Student: An arginine on a loop of our target, the Bacillus subtilis peptidoglycan endopeptidase CwlK, meets both chains of an antibody Fv.

Target: EWHSQNALQDMPVPSDLHPIVKQNADALKAAAANKGIDVVITEGFRSFKEQDELYKQGRTKKGNIVTYARGGESYHNYGLAIDFALQKKDGSIIWDMEYDGNQNGKSDWLEVVEIAKTLGFEWGGDWKRFKDYPHLEMIPN

Starting Fv: VH: QVQLVQSGAEVKKPGASVKVSCKAFGYDFLKSIIHWVRQAPGQGLEWVGWIFIRYGVKKYAQKFQGRVTMTRDTSISTAYMELSRLRSDDTAVYYCARALSSEGTPPIDVWGQGTMVTVSS VL: DIQMTQSPSSVSASVGDRVTIACRASQDIYNDLNWYQQRPGKAPQLLIYAADNLESGVPSRFSGSGSGTDFTLTINSLQPEDFATYYCQQSYSGTRTFGGGTKLEIK

Computed backbone of the complex, before any changes:
Amino acid sequence: EWHSQNALQDMPVPSDLHPIVKQNADALKAAAANKGIDVVITEGFRSFKEQDELYKQGRTKKGNIVTYARGGESYHNYGLAIDFALQKKDGSIIWDMEYDGNQNGKSDWLEVVEIAKTLGFEWGGDWKRFKDYPHLEMIPN
Amino acid sequence: QVQLVQSGAEVKKPGASVKVSCKAFGYDFLKSIIHWVRQAPGQGLEWVGWIFIRYGVKKYAQKFQGRVTMTRDTSISTAYMELSRLRSDDTAVYYCARALSSEGTPPIDVWGQGTMVTVSS
Amino acid sequence: DIQMTQSPSSVSASVGDRVTIACRASQDIYNDLNWYQQRPGKAPQLLIYAADNLESGVPSRFSGSGSGTDFTLTINSLQPEDFATYYCQQSYSGTRTFGGGTKLEIK
């Protein structure tokens, strides 16, 4: 239930990726594949509760701190963000930002980011604080 | 230049309501969380709540539940805080303040000039 | 709510001094703590985020340290513009809680 209403009216909290975000995530994967880069979307929509659980990592649960956002404080909670990584043919996931799998002398990760920006995504690696290199977000018109 | 500009000082009687406005300039208002923080004369800072501007999702400090309403009008880039059933101990300067980007929960980095609300009989 | 206790409530110091300000949380907040400076008659300004990260444009004489329940703001070689009130603020809970403040006055 989506409205382009202004001011004074709360929007319903979504349960899925925004349709335009999903469309552009699919376009990102296709465009990267044309450059010989296999992209996997590792996270998409994340509920308020799932976000609170993720927040516990490195705090009340073992592991590294991976987020400073509680439920309702992440664009993932509104279907406006995705996380990506690179994938090899054998299915293994690559988090290495220096990986050059298509052997063109450029980081595959940064090539994916370049494509994402042309599709209208903003990249968490460009943030002033708390850089998040897998993170892509978009605010559809 | 990024700026938050608040409405002018208010004098109210106990039992009344006040609605303070906060207009944003110089950045994309939709990409913000607006916090409201008050400061009684000679006292410290007290967090009232926040509103995620794009979706209108809100959290209020327990102390203010049932008396505060935070809203916004995105067509004029303005956030509002309304406090009802005012008491003399609600006398304070009320600040609006911005945090950008929800991911990584950035800290409050821009503050409005404050709005003095005086509650007296 | 998580209570934040600052000490001292006020401190007198001279230009050039080193000052430390303490902040204690009523429970473990990990590194989810910010520091703000408020000059007289002005709105607060961000100094330090996530316990020890210096905000862009803040002089290097400011530093933050600590984790868990105990945090410290340090100002090396005080300048005239540093005489202000300093607040810590937790960002761990779903709400936000400020400390009571520490007023730094010229001796």
């Amino acid at each position: 239930e989506w409205h382009s209403q202004n001011a004074l009216q709360d929007m319903p909290v979504p349960s899925d990726l925004h349709p335009i975000v999903k469309q552009n995530a699919d376009a990102l994967k296709a465009a990267a594949a044309n450059k010989g880069i296999d992209v996997v979307i590792t996270e998409g929509f994340r509920s308020f509760k799932e976000q609170d659980e993720l927040y516990k990592q490195g705090r009340t649960k073992k592991g590294n701190i991976v987020t400073y956002a509680r439920g309702g404080e992440s664009y993932h909670n509104y279907g406006l963000a995705i996380d990506f990584a690179l994938q090899k043919k054998d299915g293994s996931i690559i988090w290495d930002m220096e990986y050059d799998g298509n052997q063109n002398g450029k980081s595959d990760w940064l090539e994916v980011v370049e494509i994402a920006k042309t599709l209208g995504f903003e990249w968490g690696g460009d943030w002033k604080r708390f850089k998040d290199y897998p993170h892509l977000e978009m605010i559809p018109n | 230049q990024v700026q938050l500009v608040q409405s002018g000082a208010e004098v109210k009687k106990p039992g009344a309501s006040v609605k303070v406005s906060c207009k944003a300039f110089g950045y994309d208002f939709l990409k913000s969380i607006i916090h409201w923080v008050r400061q009684a004369p000679g006292q410290g800072l007290e967090w009232v709540g926040w509103i995620f501007i794009r979706y209108g999702v809100k959290k209020y400090a327990q102390k203010f539940q049932g008396r505060v309403t935070m809203t916004r009008d995105t067509s004029i880039s303005t956030a509002y805080m309304e406090l009802s059933r005012l008491r003399s101990d609600d006398t304070a300067v009320y600040y609006c303040a911005r945090a950008l980007s929800s991911e990584g929960t950035p800290p409050i980095d821009v503050w409005g000039q404050g709005t003095m609300v005086t509650v007296s009989s | 709510d998580i209570q934040m206790t600052q000490s001292p409530s006020s401190v007198s110091a001279s230009v050039g001094d080193r000052v430390t300000i303490a902040c204690r949380a009523s429970q473990d907040i990990y590194n989810d703590l910010n520091w703000y400076q408020q000059r007289p008659g002005k709105a607060p300004q961000l100094l330090i985020y996530a316990a020890d990260n210096l905000e862009s444009g803040v002089p290097s004489r400011f530093s933050g340290s600590g984790s868990g329940t105990d945090f410290t703001l340090t100002i090396n070689s005080l300048q005239p513009e540093d005489f202000a009130t300093y607040y810590c603020q937790q960002s761990y809970s779903g709400t936000r809680t400020f400390g009571g403040g520490t007023k730094l006055e010229i001796k």

Tutor: Each chain is numbered sequentially, and the best design so far is the template. Structures and effects on binding are all computed, not measured.

Student: Light-chain D32 salt-bridges target R59, hydrogen-bonds target Y55 and touches target Y68. Is D32W an upgrade?

Tutor: No, a large predicted downgrade. Its pose is too uncertain to read, but tryptophan cannot replace the charge pairing, which is a plausible cost.

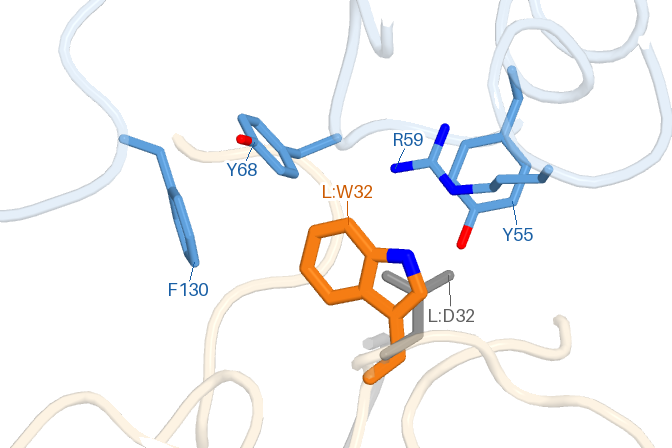
Light-chain D32W (old side chain gray, new orange) with target Y55, R59 and Y68 (blue). Only one of the repeated predictions is pictured each time, with dashes for its possible hydrogen bonds; some don't hold up in repeat predictions, and the text doesn't count them.

Student: Heavy-chain E103 hydrogen-bonds target S74, touches target W127 and H135, and lies near the like-charged target D132. Does E103R bind more tightly than the template?

Tutor: No, predicted binding is essentially unchanged. Arginine salt-bridges target D132 and contacts target V66, T67 and Y68, but lost light-chain hydrogen bonds may offset that.

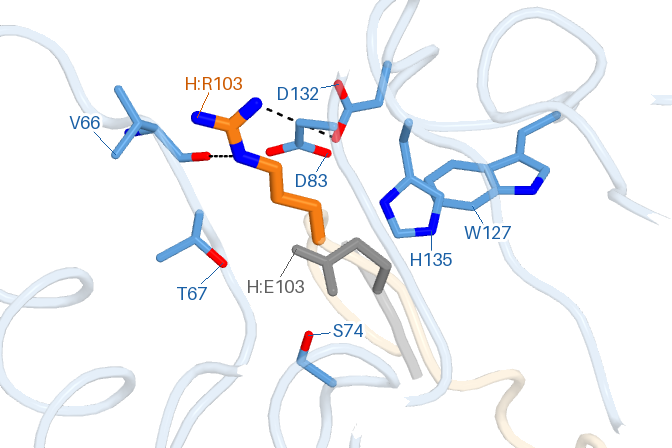
Heavy-chain E103R with target T67, S74 and D132.

Student: In CDR-H2, heavy-chain R54 rests against target L80 and I139 and hydrogen-bonds target P140's backbone. Does R54Y raise, lower or preserve binding?

Tutor: It raises predicted binding greatly, and this variant becomes the template. Tyrosine keeps target L80 and I139 and adds target L8 and M11. This hydrophobic patch probably suits a ring better than a charge.

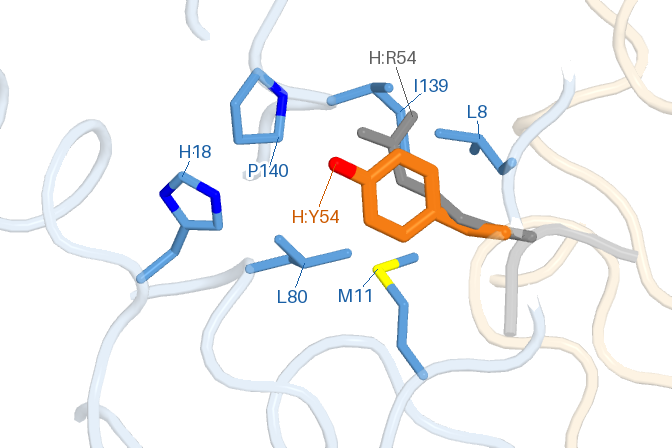
Heavy-chain R54Y with target L8, M11, L80 and I139.

Student: In CDR-H3, heavy-chain E103 now just leans on target W127. Does E103G do anything to binding?

Tutor: Yes, it is predicted to weaken it. Glycine only grazes target W127 and R129, so losing the side chain may cost packing or loosen the loop.

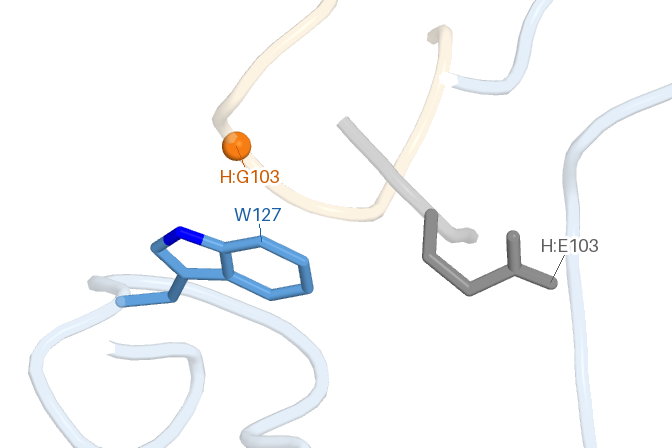
Heavy-chain E103G with target W127, the old binder overlaid on the new pose.

Student: Heavy-chain T105 contacts target A69 and target E73's backbone, while light-chain R96 salt-bridges that glutamate. Is heavy-chain E103G and T105L with light-chain R96W an upgrade?

Tutor: No, more of a predicted sidegrade. Glycine again makes little contact and tryptophan finds no stable partner, while leucine meets target Y68 and F130. That packing may compensate, though the trial cannot separate the edits.

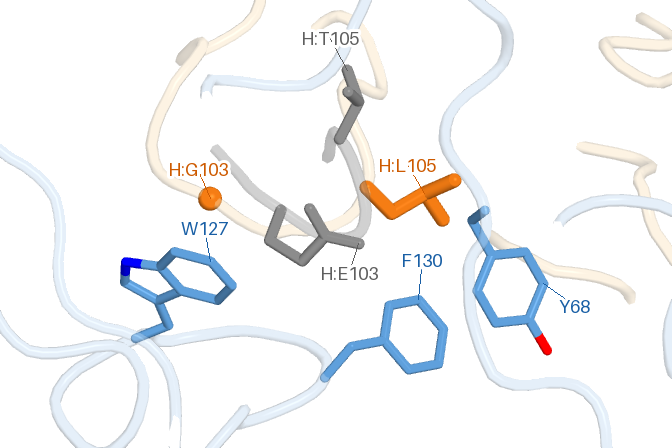
Heavy-chain E103G and T105L with target Y68, W127 and F130, the old binder overlaid on the new pose.

Student: Heavy-chain F52 sits against target Y75 and Y78, and heavy-chain S102 skims target Y75, W127 and E137. Do F52N and S102H, with light-chain R96I replacing target E73's salt-bridge partner, tighten binding?

Tutor: No, predicted binding is far weaker. Histidine hydrogen-bonds target W127, but neither asparagine nor isoleucine holds a contact. Losing aromatic packing and a salt bridge together is the likely cause.

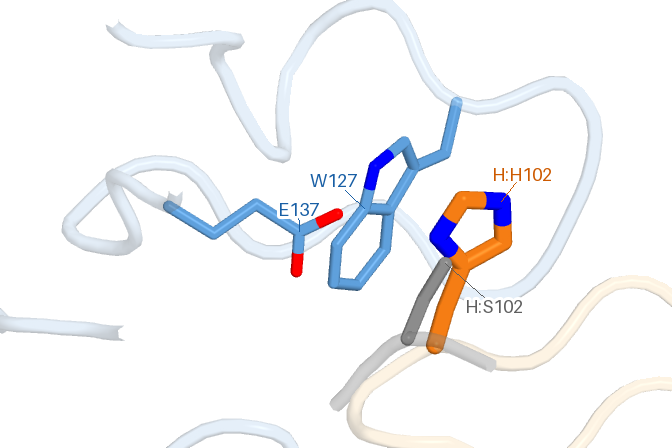
Heavy-chain S102H with target W127 and E137.

Student: Light-chain D32 still pairs with target Y55 and R59. On this template, does D32W raise, lower or preserve binding?

Tutor: It lowers predicted binding sharply. Tryptophan lies against target Y68 and F130, apparently a poor exchange for a salt bridge and hydrogen bond.

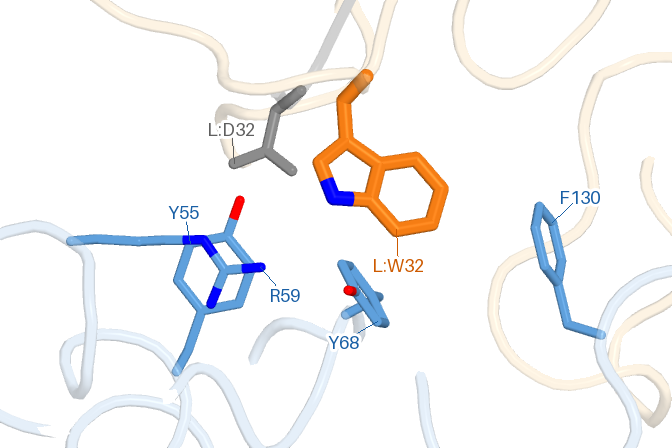
Light-chain D32W with target Y55, R59, Y68 and F130.

Student: Light-chain Y49 touches target R129 and F130, and light-chain G94 brushes target R70 and E73. Do Y49W and G94H, with heavy-chain F52N beside target Y75 and Y78, do anything?

Tutor: Not really, they are predicted to be neutral together. Tryptophan keeps the same partners, asparagine retains target Y78, and histidine hydrogen-bonds target D52 and touches target R70 and G71. These gains may balance the lost phenylalanine.

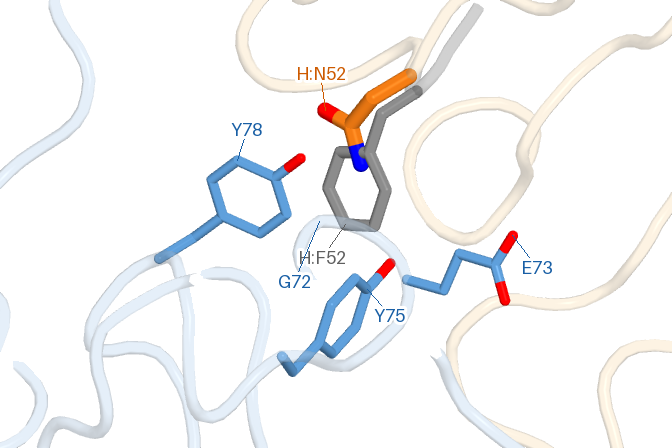
Heavy-chain F52N with target Y75 and Y78.

Student: Heavy-chain G104 scarcely reaches target Y68 and A69. Is G104T an upgrade?

Tutor: No, a predicted downgrade. Threonine meets target W127 and F130 and hydrogen-bonds the latter's backbone, but hydrogen bonds to target E73 and Y75 disappear elsewhere. Perhaps the loop needs glycine's flexibility.

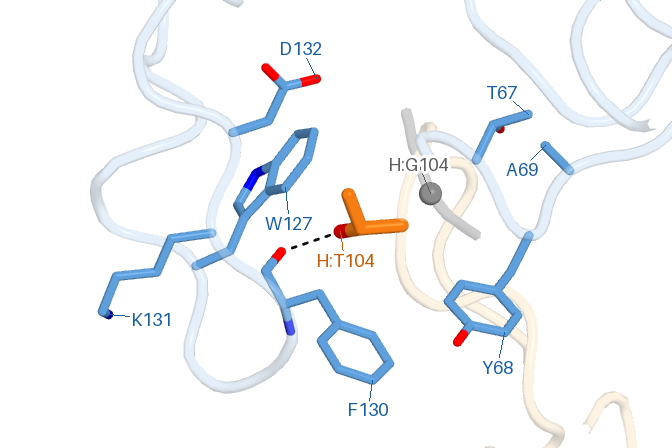
Heavy-chain G104T with target Y68, A69, W127 and F130.

Student: In CDR-H1, heavy-chain I33 rests on target E73. Does I33H bind more tightly?

Tutor: Yes, predicted binding is tighter, so the edit joins the template. Histidine keeps that contact and hydrogen-bonds target G72's backbone. A polar ring probably suits this polar loop better than isoleucine.

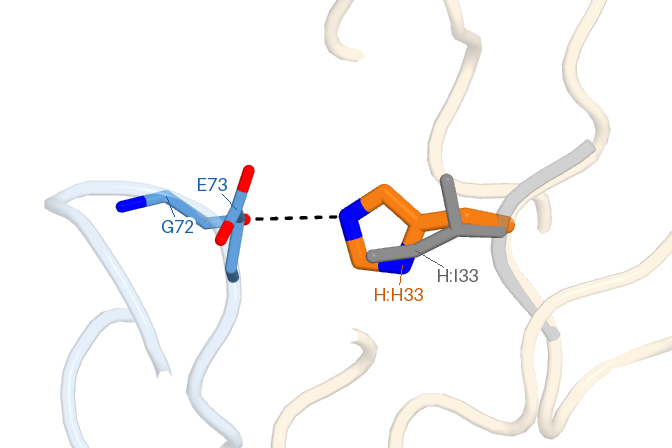
Heavy-chain I33H with target G72 and E73.

Student: Light-chain N31 lightly touches target I65 and Y68. Does N31W raise, lower or preserve binding?

Tutor: It preserves predicted binding. Tryptophan settles against target I65, perhaps too peripheral a contact to matter.

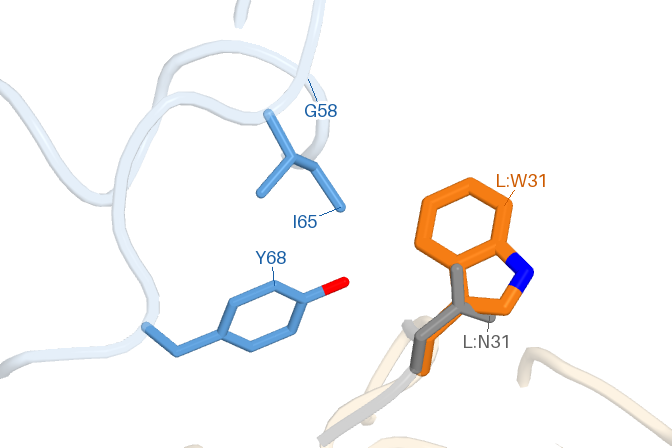
Light-chain N31W with target I65 and Y68.

Student: Heavy-chain K31 salt-bridges target E122. Does K31F do anything?

Tutor: Yes, it weakens predicted binding. Phenylalanine contacts target Y75, E122, M138 and I139, but broader packing seemingly cannot repay the lost charge pair.

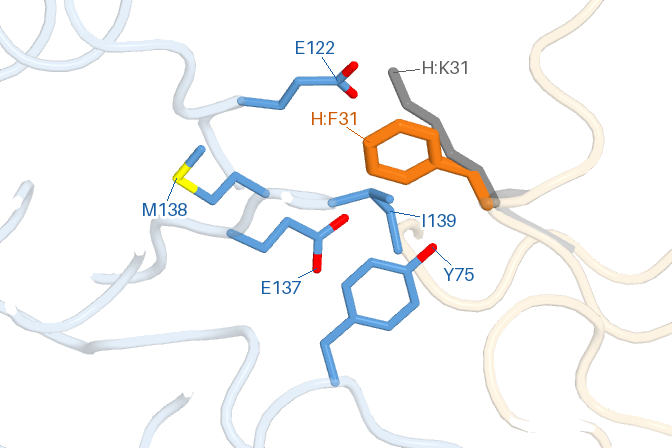
Heavy-chain K31F with target Y75, E122, M138 and I139.

Student: Heavy-chain E103 touches target W127, heavy-chain T105 hydrogen-bonds target E73's backbone, and heavy-chain P107 leans on target R129. Are E103Y, T105I and P107V an upgrade?

Tutor: Yes, a predicted upgrade, and all three enter the template. Tyrosine lies along target K128 and R129, making backbone hydrogen bonds with target R129 and F130. Isoleucine meets target Y68, R129 and F130, and valine keeps target R129. The loop probably fits these rings and long side chains better, though no single edit can take credit.

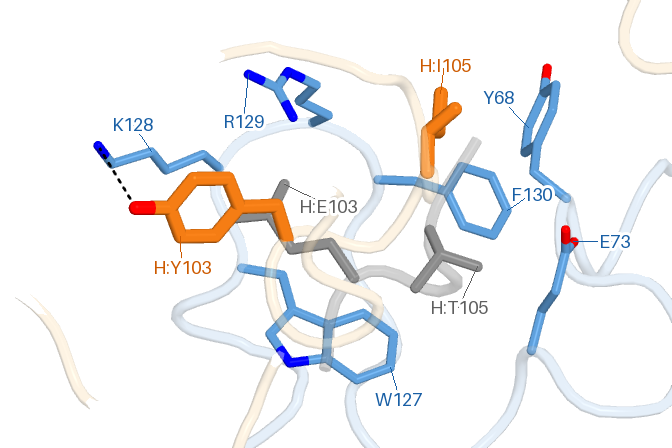
Heavy-chain E103Y and T105I with target Y68, K128, R129 and F130.

Student: Light-chain E55 salt-bridges target R129. Does E55W bind more tightly?

Tutor: No, predicted binding is essentially unchanged. Tryptophan rests against that arginine, and this packing may substitute for the salt bridge.

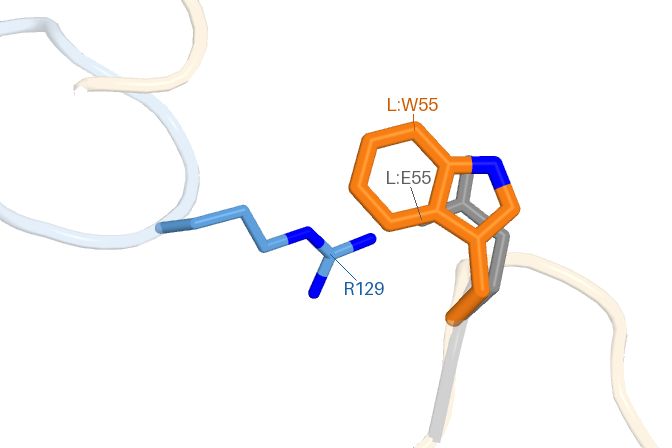
Light-chain E55W with target R129.

Student: Which design is best overall?

Tutor: The one carrying heavy-chain I33H, R54Y, E103Y, T105I and P107V, predicted to bind far better than the start: VH: QVQLVQSGAEVKKPGASVKVSCKAFGYDFLKSHIHWVRQAPGQGLEWVGWIFIYYGVKKYAQKFQGRVTMTRDTSISTAYMELSRLRSDDTAVYYCARALSSYGIPVIDVWGQGTMVTVSS VL: DIQMTQSPSSVSASVGDRVTIACRASQDIYNDLNWYQQRPGKAPQLLIYAADNLESGVPSRFSGSGSGTDFTLTINSLQPEDFATYYCQQSYSGTRTFGGGTKLEIK

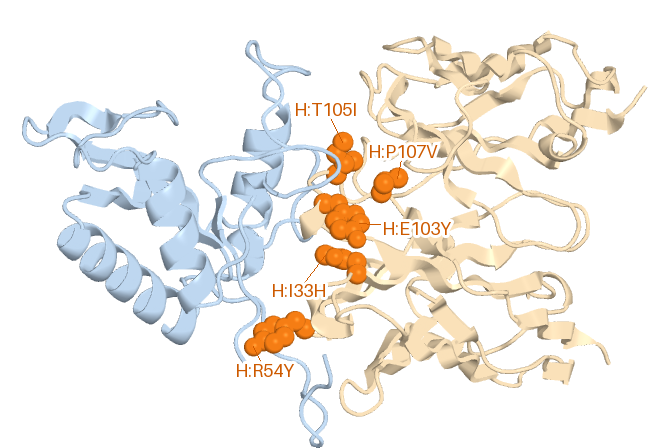
The final complex, target pale blue and binder pale orange, with side chains that differ from the start as orange spheres.

Student: What does this target want from a binder?

Tutor: The predictions favor tyrosine at heavy-chain 54 against target L8, M11, L80 and I139, and a hydrogen-bonding histidine at heavy-chain 33 beside target G72. In CDR-H3 they favor, as a set, an aromatic at heavy-chain 103 and branched hydrophobic side chains at 105 and 107, gathered around target R129.

They also favor keeping the acidic light-chain D32 opposite target R59, the basic heavy-chain K31 opposite target E122, and glycine at heavy-chain 104. They argue against trading those two charges for aromatics, or simply removing the side chain at heavy-chain 103. Tryptophan at light-chain 31 or 55 brings no predicted gain.